Side-chain swaps in a nanobody against a Bacillaceae thioredoxin

The target was a thioredoxin from Bacillaceae, a member of a family of small proteins known for thiol-disulfide exchange.

Target sequence: MQEIDNKSAGHELEEQNIGLTYIHTPFCGTCHLARKMLTTIEVMYNRELFKECNASLHPDLMKTYQIKSVPCLLVTHHGEIVEKIYAFHSVPFMYDKLSEYVKK

Starting nanobody (VHH, 122 residues): QVQLQESGGGSVQAGGSLTLSCAASGYTNPVESSGWFRQAPGKENEGVAAIRLSLGSTTYADSVKGRFTISRDNAKDTVYLRMNSLKPEDTAIYYCASEEPTEDGAGLDLYWGQGTQVTVSS

In silico complex, binder last:
């Protein structure tokens, strides 16, 4: 899972048709589990799907998208919020959530 | 509700020292971690120092190792960054940040200060 660059983060999100940004911090224990769920989904699709973002390094991005806690999966369409997912219940749950954004 | 307030910024000559403070208002117990971050003009944000409060472990950016020290006064809910041997390249806006467990324990709530300016003249 590739880290989003602070310098280009806003521009990268605005260029993407559907953006899937995993937001975390290094000391977040539950973020470790959420990451495993998302990497499992990438294996299921046989594709790289997610960018990751260390929230502590991106305060302006967190303010712009009103992200107050981690873990969070931010779904955007050309930089506009579609959904903010804070509940990482299970791989099946997350797979169903993402199925409308991720097409074969 | 946690609020973070930085203080101690200002102007200093190269080789000088400053100590930054980050005071939490309200009760912030338990806090998982706190850290200092900076953004120099035209540069990306970088981590400077962090402390994991339960373990007392610290980390530093390579550029500040041996010159900067992060510490905490548990009684005052205040995190400090003592900056010695300051260089012009240390000129930046310095932010503190902290993380607390969410009420349900499923994640961490994030807090940032407003930033404090540090200017180091040659």
């Amino acid at each position: 899972m590739q880290e989003i660059d602070n310098k280009s983060a806003g521009h990268e999100l605005e260029e993407q048709n559907i953006g899937l940004t995993y937001i975390h911090t290094p000391f977040c224990g539950t973020c470790h589990l959420a990451r495993k769920m998302l990497t499992t989904i990438e294996v299921m699709y046989n594709r790289e799907l997610f960018k990751e973002c260390n929230a502590s390094l991106h305060p302006d991005l967190m303010k712009t998208y009103q992200i107050k806690s981690v873990p969070c999966l931010l779904v955007t369409h050309h930089g506009e919020i579609v959904e903010k997912i804070y509940a990482f219940h299970s791989v099946p749950f997350m797979y169903d959530k993402l199925s409308e954004y991720v097409k074969k | 509700q946690v609020q973070l307030q930085e203080s101690g910024g200002g102007s200093v000559q190269a080789g000088g020292s400053l100590t930054l403070s980050c005071a939490a208002s309200g009760y912030t117990n338990p806090v998982e971690s706190s850290g200092w971050f900076r953004q120099a003009p035209g540069k990306e944000n970088e981590g400077v120092a962090a402390i994991r409060l339960s373990l007392g472990s610290t980390t530093y950016a390579d550029s500040v190792k041996g010159r900067f020290t992060i510490s905490r006064d548990n009684a005052k809910d205040t995190v400090y960054l003592r900056m010695n041997s300051l260089k012009p390249e240390d000129t930046a806006i310095y932010y503190c940040a902290s993380e607390e467990p969410t009420e349900d324990g499923a994640g961490l709530d994030l807090y940032w200060g407003q930033g404090t300016q540090v200017t180091v003249s040659s």

The site on the target included the stretch from Thr25 to Thr30, a mostly helical patch from Ala55 to Met62, and the loop from Ile67 to Pro71, with Asn6 and Lys7 also taking part. Numbering ran sequentially along each chain, without an antibody scheme. All structures and outcomes here came from computational prediction and assessment of the interface, and none was measured.

At the start, binder Ser33, Ala50 and Arg52 surrounded target Phe27. CDR3 reached target Thr25, Cys28, Thr30, Lys68 and Val70, while framework residues lay against the helical patch. Each step made swaps in the reference, the best binder so far, and was compared with it.

Step 1 combined p.Glu99Tyr and p.Leu110Ile in CDR3 and was predicted to be neutral. Glu99 had packed against target Thr25 and hydrogen-bonded to it. Tyr99 kept the packing, reached target Phe27 and bonded to target Ser56 instead. Ile110 kept the backbone hydrogen bond to target Lys68 and the contact with Val70, but lost Thr25. Gains and losses may have cancelled, and the reference stayed.

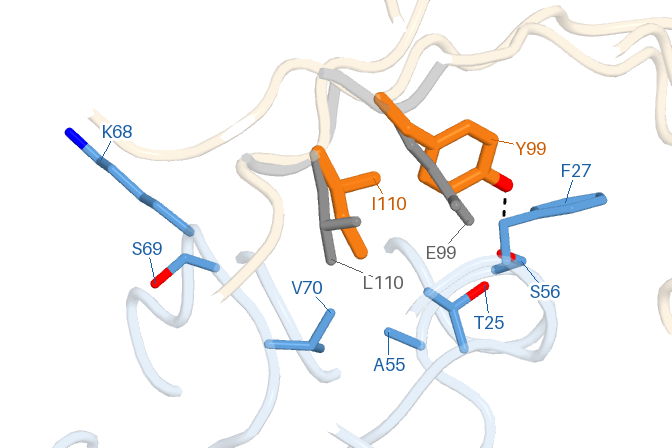
The swaps p.Leu110Ile and p.Glu99Tyr near target Thr25, Phe27, Ser56 and Val70, with old side chains in gray, new ones in orange and target residues in blue. Here and below, any dashes link polar atoms that lie close in one sampled model; a bond that most other predictions lack is treated as absent in the text.

Step 2, p.Ala106Ser with p.Leu110Pro, ranked far worse. The variant could not be placed reliably on the target. The backbone of Ala106 had bonded to target Thr30, and that of Leu110 to target Lys68. Proline lacks an amide hydrogen and restricts the backbone, so it plausibly disturbed this pairing, although the serine was not tested separately.

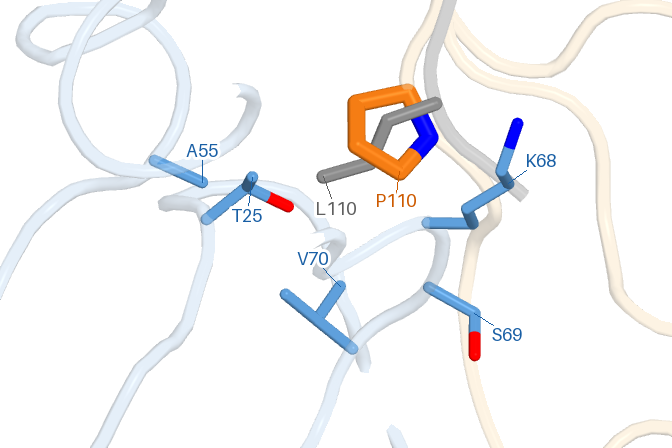
The swap p.Leu110Pro, with the variant laid onto the earlier pose, near target Thr25, Lys68 and Val70.

In step 3, p.Leu108Phe and p.Asp109Leu were predicted to impair binding. Leu108 had rested on target Cys28 and paired its backbone with target Val70, while Asp109 only grazed target Lys68 and Ser69. The variant's pose was uncertain, so crowding by the larger ring was no more than a possibility.

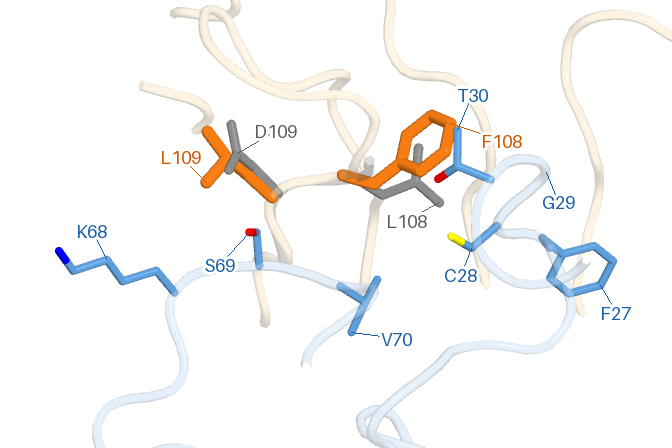
The swaps p.Leu108Phe and p.Asp109Leu near target Cys28, Lys68, Ser69 and Val70.

Step 4 paired p.Asn29Leu in CDR1 with p.Asp109Asn and ranked better, so both entered the reference. Binder position 29 had no consistent contact with the target before or after. Asn109 removed a negative charge but skimmed target Lys68 and Ser69 just as lightly as the aspartate had. The contacts did not explain the gain.

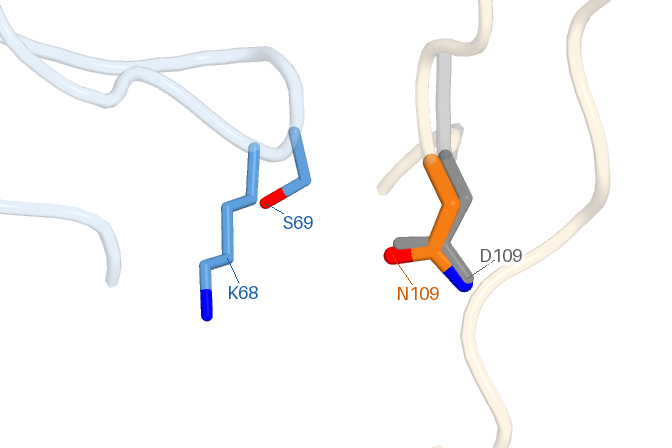
The swap p.Asp109Asn beside target Lys68 and Ser69.

With p.Arg52Gly and p.Thr102Ile, step 5 was predicted to bind far worse. Arg52 in CDR2 had lain against target Phe27, which glycine hardly reached. Position 102 in CDR3 stayed at the fringe of target Ser69, and binder Leu110 gained packing on target Lys68. Uncovering the phenylalanine ring was a likely cost, though the swaps were not separated here.

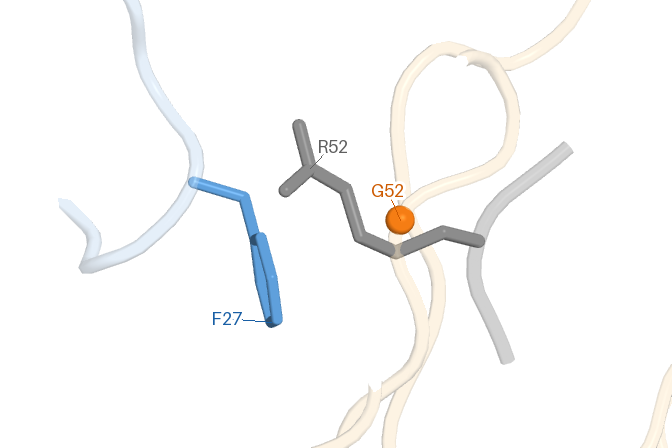
The swap p.Arg52Gly beside target Phe27.

Step 6 introduced p.Glu99Phe and p.Leu108Val, which together were predicted to improve binding. Phe99 gave up the glutamate's hydrogen bond but packed against target Thr25, Phe27 and Ser56, and binder Phe37 also came against target Phe27. The smaller Val108 preserved the contact with target Cys28 and the backbone bond to Val70. An uncharged ring probably suited the space beside target Phe27, but the credit belonged to the pair, and both were carried forward.

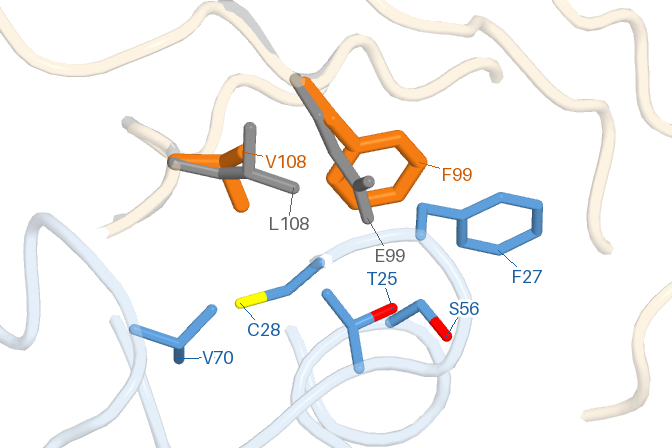
The swaps p.Leu108Val and p.Glu99Phe among target Thr25, Phe27, Cys28, Ser56 and Val70.

Step 7, p.Ser33Ala alone, was predicted to be beneficial and became the reference. This CDR1 position touched target Phe27 both before and after, and binder Arg52 picked up packing on the same ring. Removing the hydroxyl probably gave the ring a more nonpolar neighbour without adding bulk.

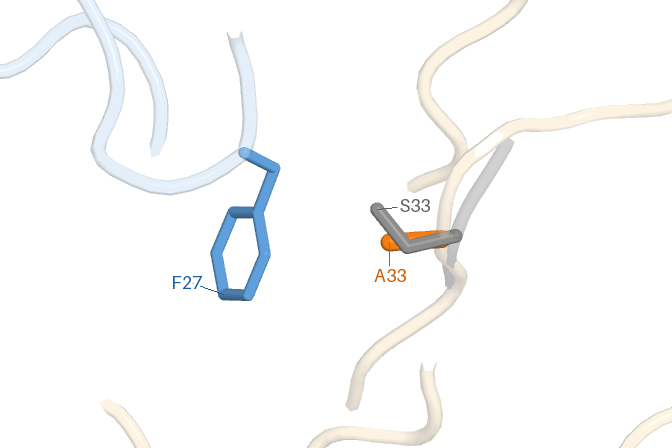
The swap p.Ser33Ala beside target Phe27.

Step 8 made the single swap p.Phe99Leu and ranked far worse. Leucine still met target Thr25 and Phe27 but no longer reached Ser56. The binder's framework residue Tyr95 lost its hydrogen bond to the backbone of target Ser56 and its packing on Pro59, and binder Leu110 lost packing on target Lys68. Hydrophobicity alone was apparently insufficient, and the ring's reach and flat shape may have helped seat the surrounding interface.

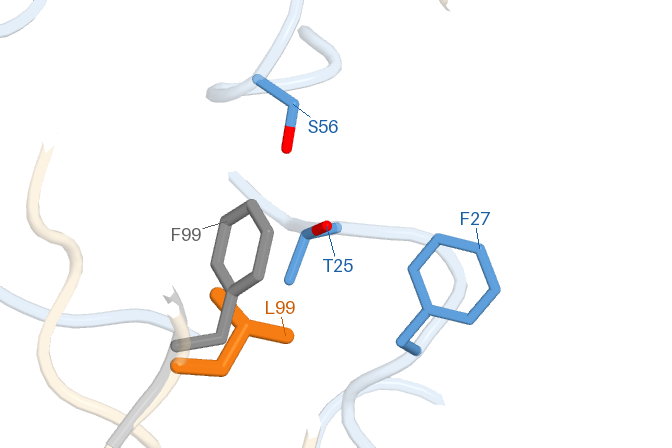
The swap p.Phe99Leu near target Thr25, Phe27 and Ser56.

In step 9, p.Arg52Gly on its own was predicted to be deleterious. In this reference, Arg52 both packed against target Phe27 and hydrogen-bonded to the backbone of target Pro26, whereas glycine held no lasting contact. Arginine offers a long stem for packing and a polar tip for bonding, and both probably mattered here.

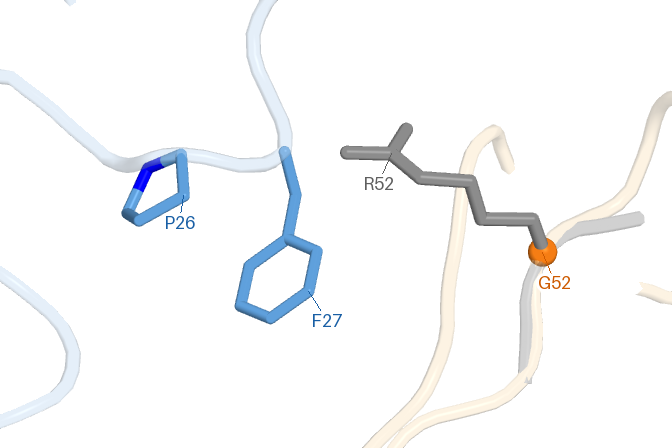
The swap p.Arg52Gly beside target Pro26 and Phe27.

The swaps of step 10, p.Glu32Val and p.Asn109Asp, ranked worse. Glu32 in CDR1 had brushed target Phe27 and Gly29, and valine brushed only Phe27. The restored Asp109 remained marginal to target Lys68 and Ser69, while binder Leu110 lost packing on Ser69. The result fitted a preference for asparagine at 109, as step 4 had, but neither step isolated it.

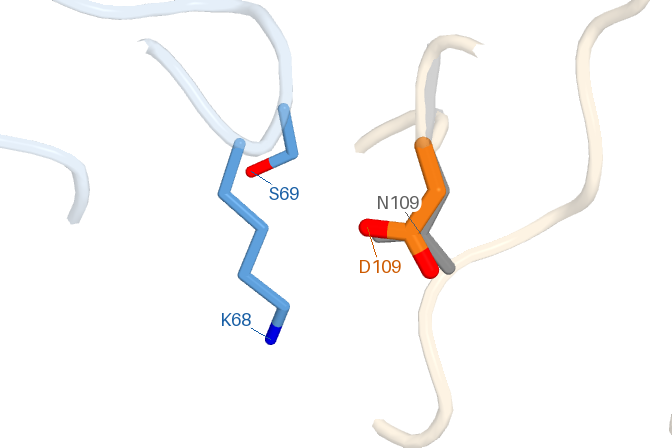
The swap p.Asn109Asp beside target Lys68 and Ser69.

Step 11 tested p.Ala33Phe, which was predicted to bind worse. The new ring packed against target Phe27, as alanine had, but binder Arg52 lost its packing there. Binder Trp112 gained contact with target Ala55 and Ser56, which did not make up for the change. The larger side chain seemed to compete with the arginine for room.

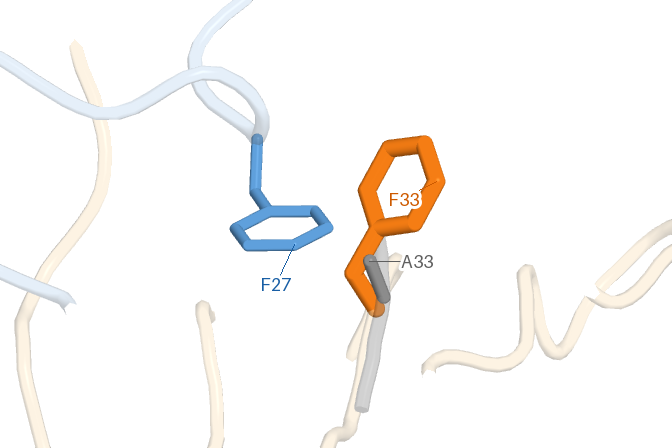
The swap p.Ala33Phe beside target Phe27.

Step 12 combined p.Ala33Leu with p.Thr102Ser and ranked far worse, with no dependable binding pose. Ala33 had sat directly against target Phe27, whereas Thr102 had scarcely met target Ser69. Crowding at position 33 was again a reasonable inference, though a contribution from the serine could not be excluded.

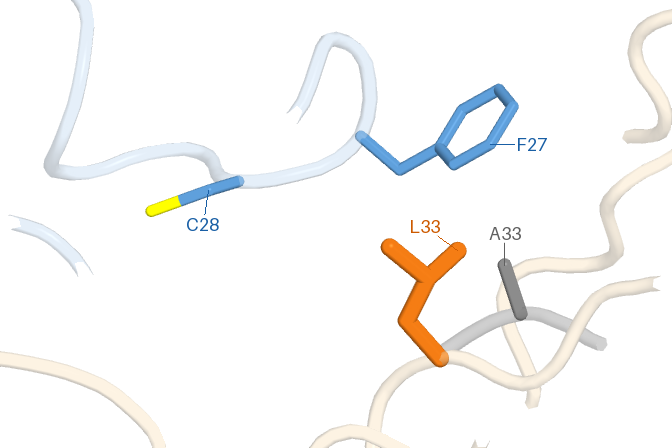
The swap p.Ala33Leu near target Phe27 and Cys28.

For step 13, p.Glu32Ile and p.Arg52Gln were predicted to impair binding severely. Gln52 still packed against target Phe27 but lacked the arginine's bond to the Pro26 backbone, perhaps because it was too short. Ile32 only grazed target Phe27. Farther away, binder Tyr95 lost its bond to target Ser56, Leu110 lost packing on target Lys68, and Trp112 shifted from target Met62 toward Ala55 and Ser56.

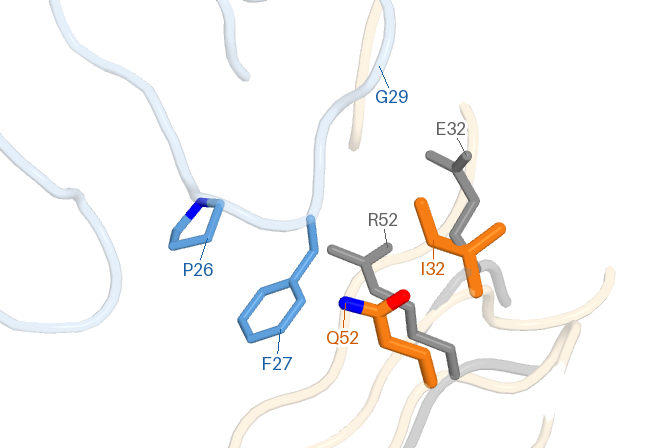
The swaps p.Arg52Gln and p.Glu32Ile near target Pro26, Phe27 and Gly29.

Step 14, p.Ala50Tyr with p.Thr102Tyr, ranked far worse. Ala50 in CDR2 had been another small neighbour of target Phe27, and Thr102 had been peripheral. The prediction did not settle on a trustworthy pose. A tyrosine at 50 may have been too large for the space, but either ring could have been responsible.

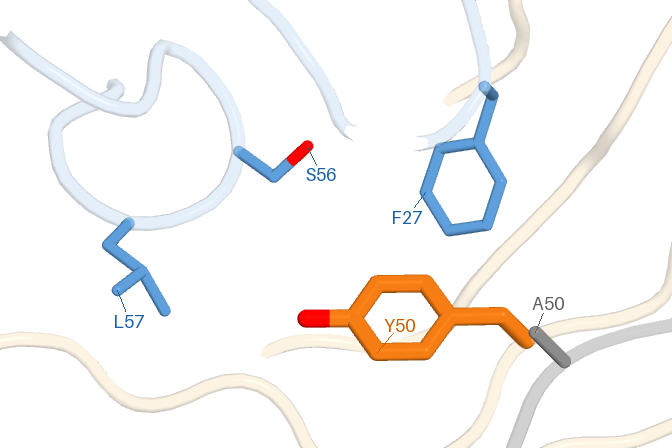
The swap p.Ala50Tyr near target Phe27, Ser56 and Leu57.

In step 15, p.Ala50Trp and p.Val108Met were predicted to bind far worse. Trp50 kept contact with target Phe27 and added Ser56, while Met108 retained the valine's contacts with target Cys28 and Val70. The framework contacts rearranged, however. Binder Phe37 moved from target Leu57 to Pro59, and binder Tyr95 lost its hold on target Ser56 and Pro59. The added bulk may have pushed the binder out of its earlier fit.

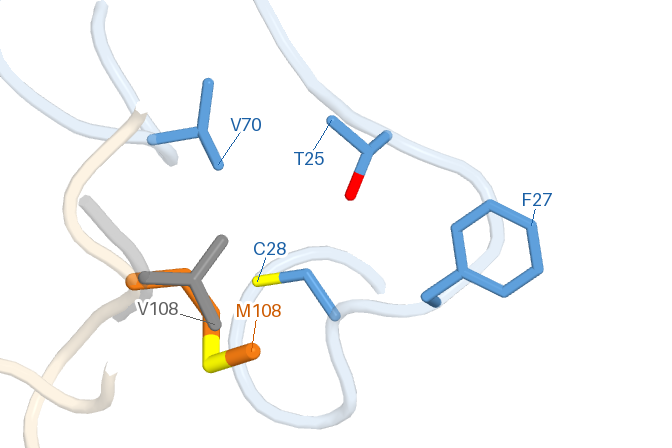
The swap p.Val108Met near target Thr25, Phe27, Cys28 and Val70.

Step 16 brought p.Phe99Tyr together with p.Asn109Tyr and was predicted to be strongly deleterious. Tyr99 still packed against target Thr25 and Phe27 but hydrogen-bonded to Ser56 in place of packing on it. Tyr109 settled against target Ser69. As in step 8, binder Tyr95 lost target Ser56 and Pro59, and Leu110 lost packing on target Lys68. The extra hydroxyl at 99 may have disturbed the fit, although tyrosine had been tolerated in step 1, when it replaced glutamate, and Tyr109 could have shared the blame.

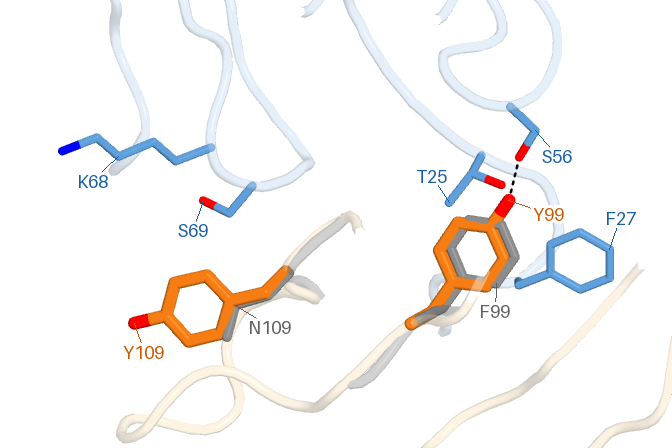
The swaps p.Phe99Tyr and p.Asn109Tyr near target Thr25, Phe27, Ser56, Lys68 and Ser69.

Step 17, p.Phe99Gln with p.Gly105Tyr, ranked far worse. Gln99 packed against target Thr25 and Phe27 and hydrogen-bonded to Thr25 and the Phe27 backbone, but lost Ser56. Position 105 in CDR3 remained barely in reach of target Thr30. Binder Tyr95 lost packing on target Pro59, and Leu110 traded packing on target Lys68 and Ser69 for Thr25. The new hydrogen bonds apparently did not replace the ring, though losing a flexible glycine may also have hurt.

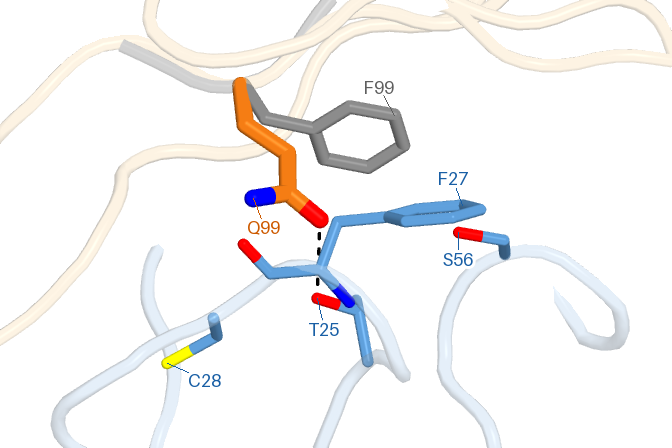
The swap p.Phe99Gln near target Thr25, Phe27, Cys28 and Ser56.

The best design overall was the reference from step 7, carrying p.Asn29Leu, p.Ser33Ala, p.Glu99Phe, p.Leu108Val and p.Asp109Asn. It ranked far better than the start, and its interface was predicted with confidence.

Final sequence: QVQLQESGGGSVQAGGSLTLSCAASGYTLPVEASGWFRQAPGKENEGVAAIRLSLGSTTYADSVKGRFTISRDNAKDTVYLRMNSLKPEDTAIYYCASFEPTEDGAGVNLYWGQGTQVTVSS

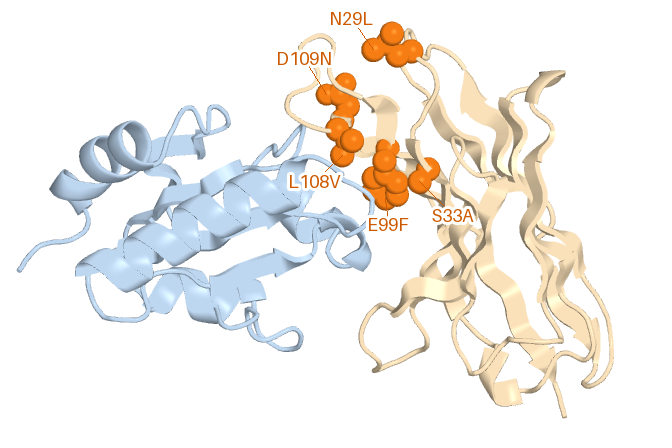
The whole final complex, with the target in pale blue, the binder in pale orange and the side chains that differ from the start as orange spheres.

Taken together, the predictions favored a close enclosure of target Phe27. On the binder, that meant small nonpolar alanines at 33 and 50, an arginine at 52 that also bonded to the target Pro26 backbone, and a phenylalanine at 99 spanning target Thr25, Phe27 and Ser56. Single swaps supported the choices at 33, 52 and 99, while the evidence at 50 came only from pairs.

The favored designs also kept CDR3 backbone hydrogen bonds from Ala106, Val108 and Leu110 to target Thr30, Val70 and Lys68, respectively, with aliphatic side chains at 108 and 110. Binder Phe37, Asn45, Tyr95 and Trp112 covered the target's helical patch, and Glu44 bonded to target Asn6, though none of these was varied. Leu29 and Asn109 were retained without a clear structural explanation.

The predictions argued against bulk at binder positions 33 and 50, shortening Arg52, or replacing Phe99 with an aliphatic or polar residue. Less certainly, they disfavored large side chains at 108 and proline at 110. New contacts generally did not pay when the existing fit around target Phe27 and Ser56 was disturbed.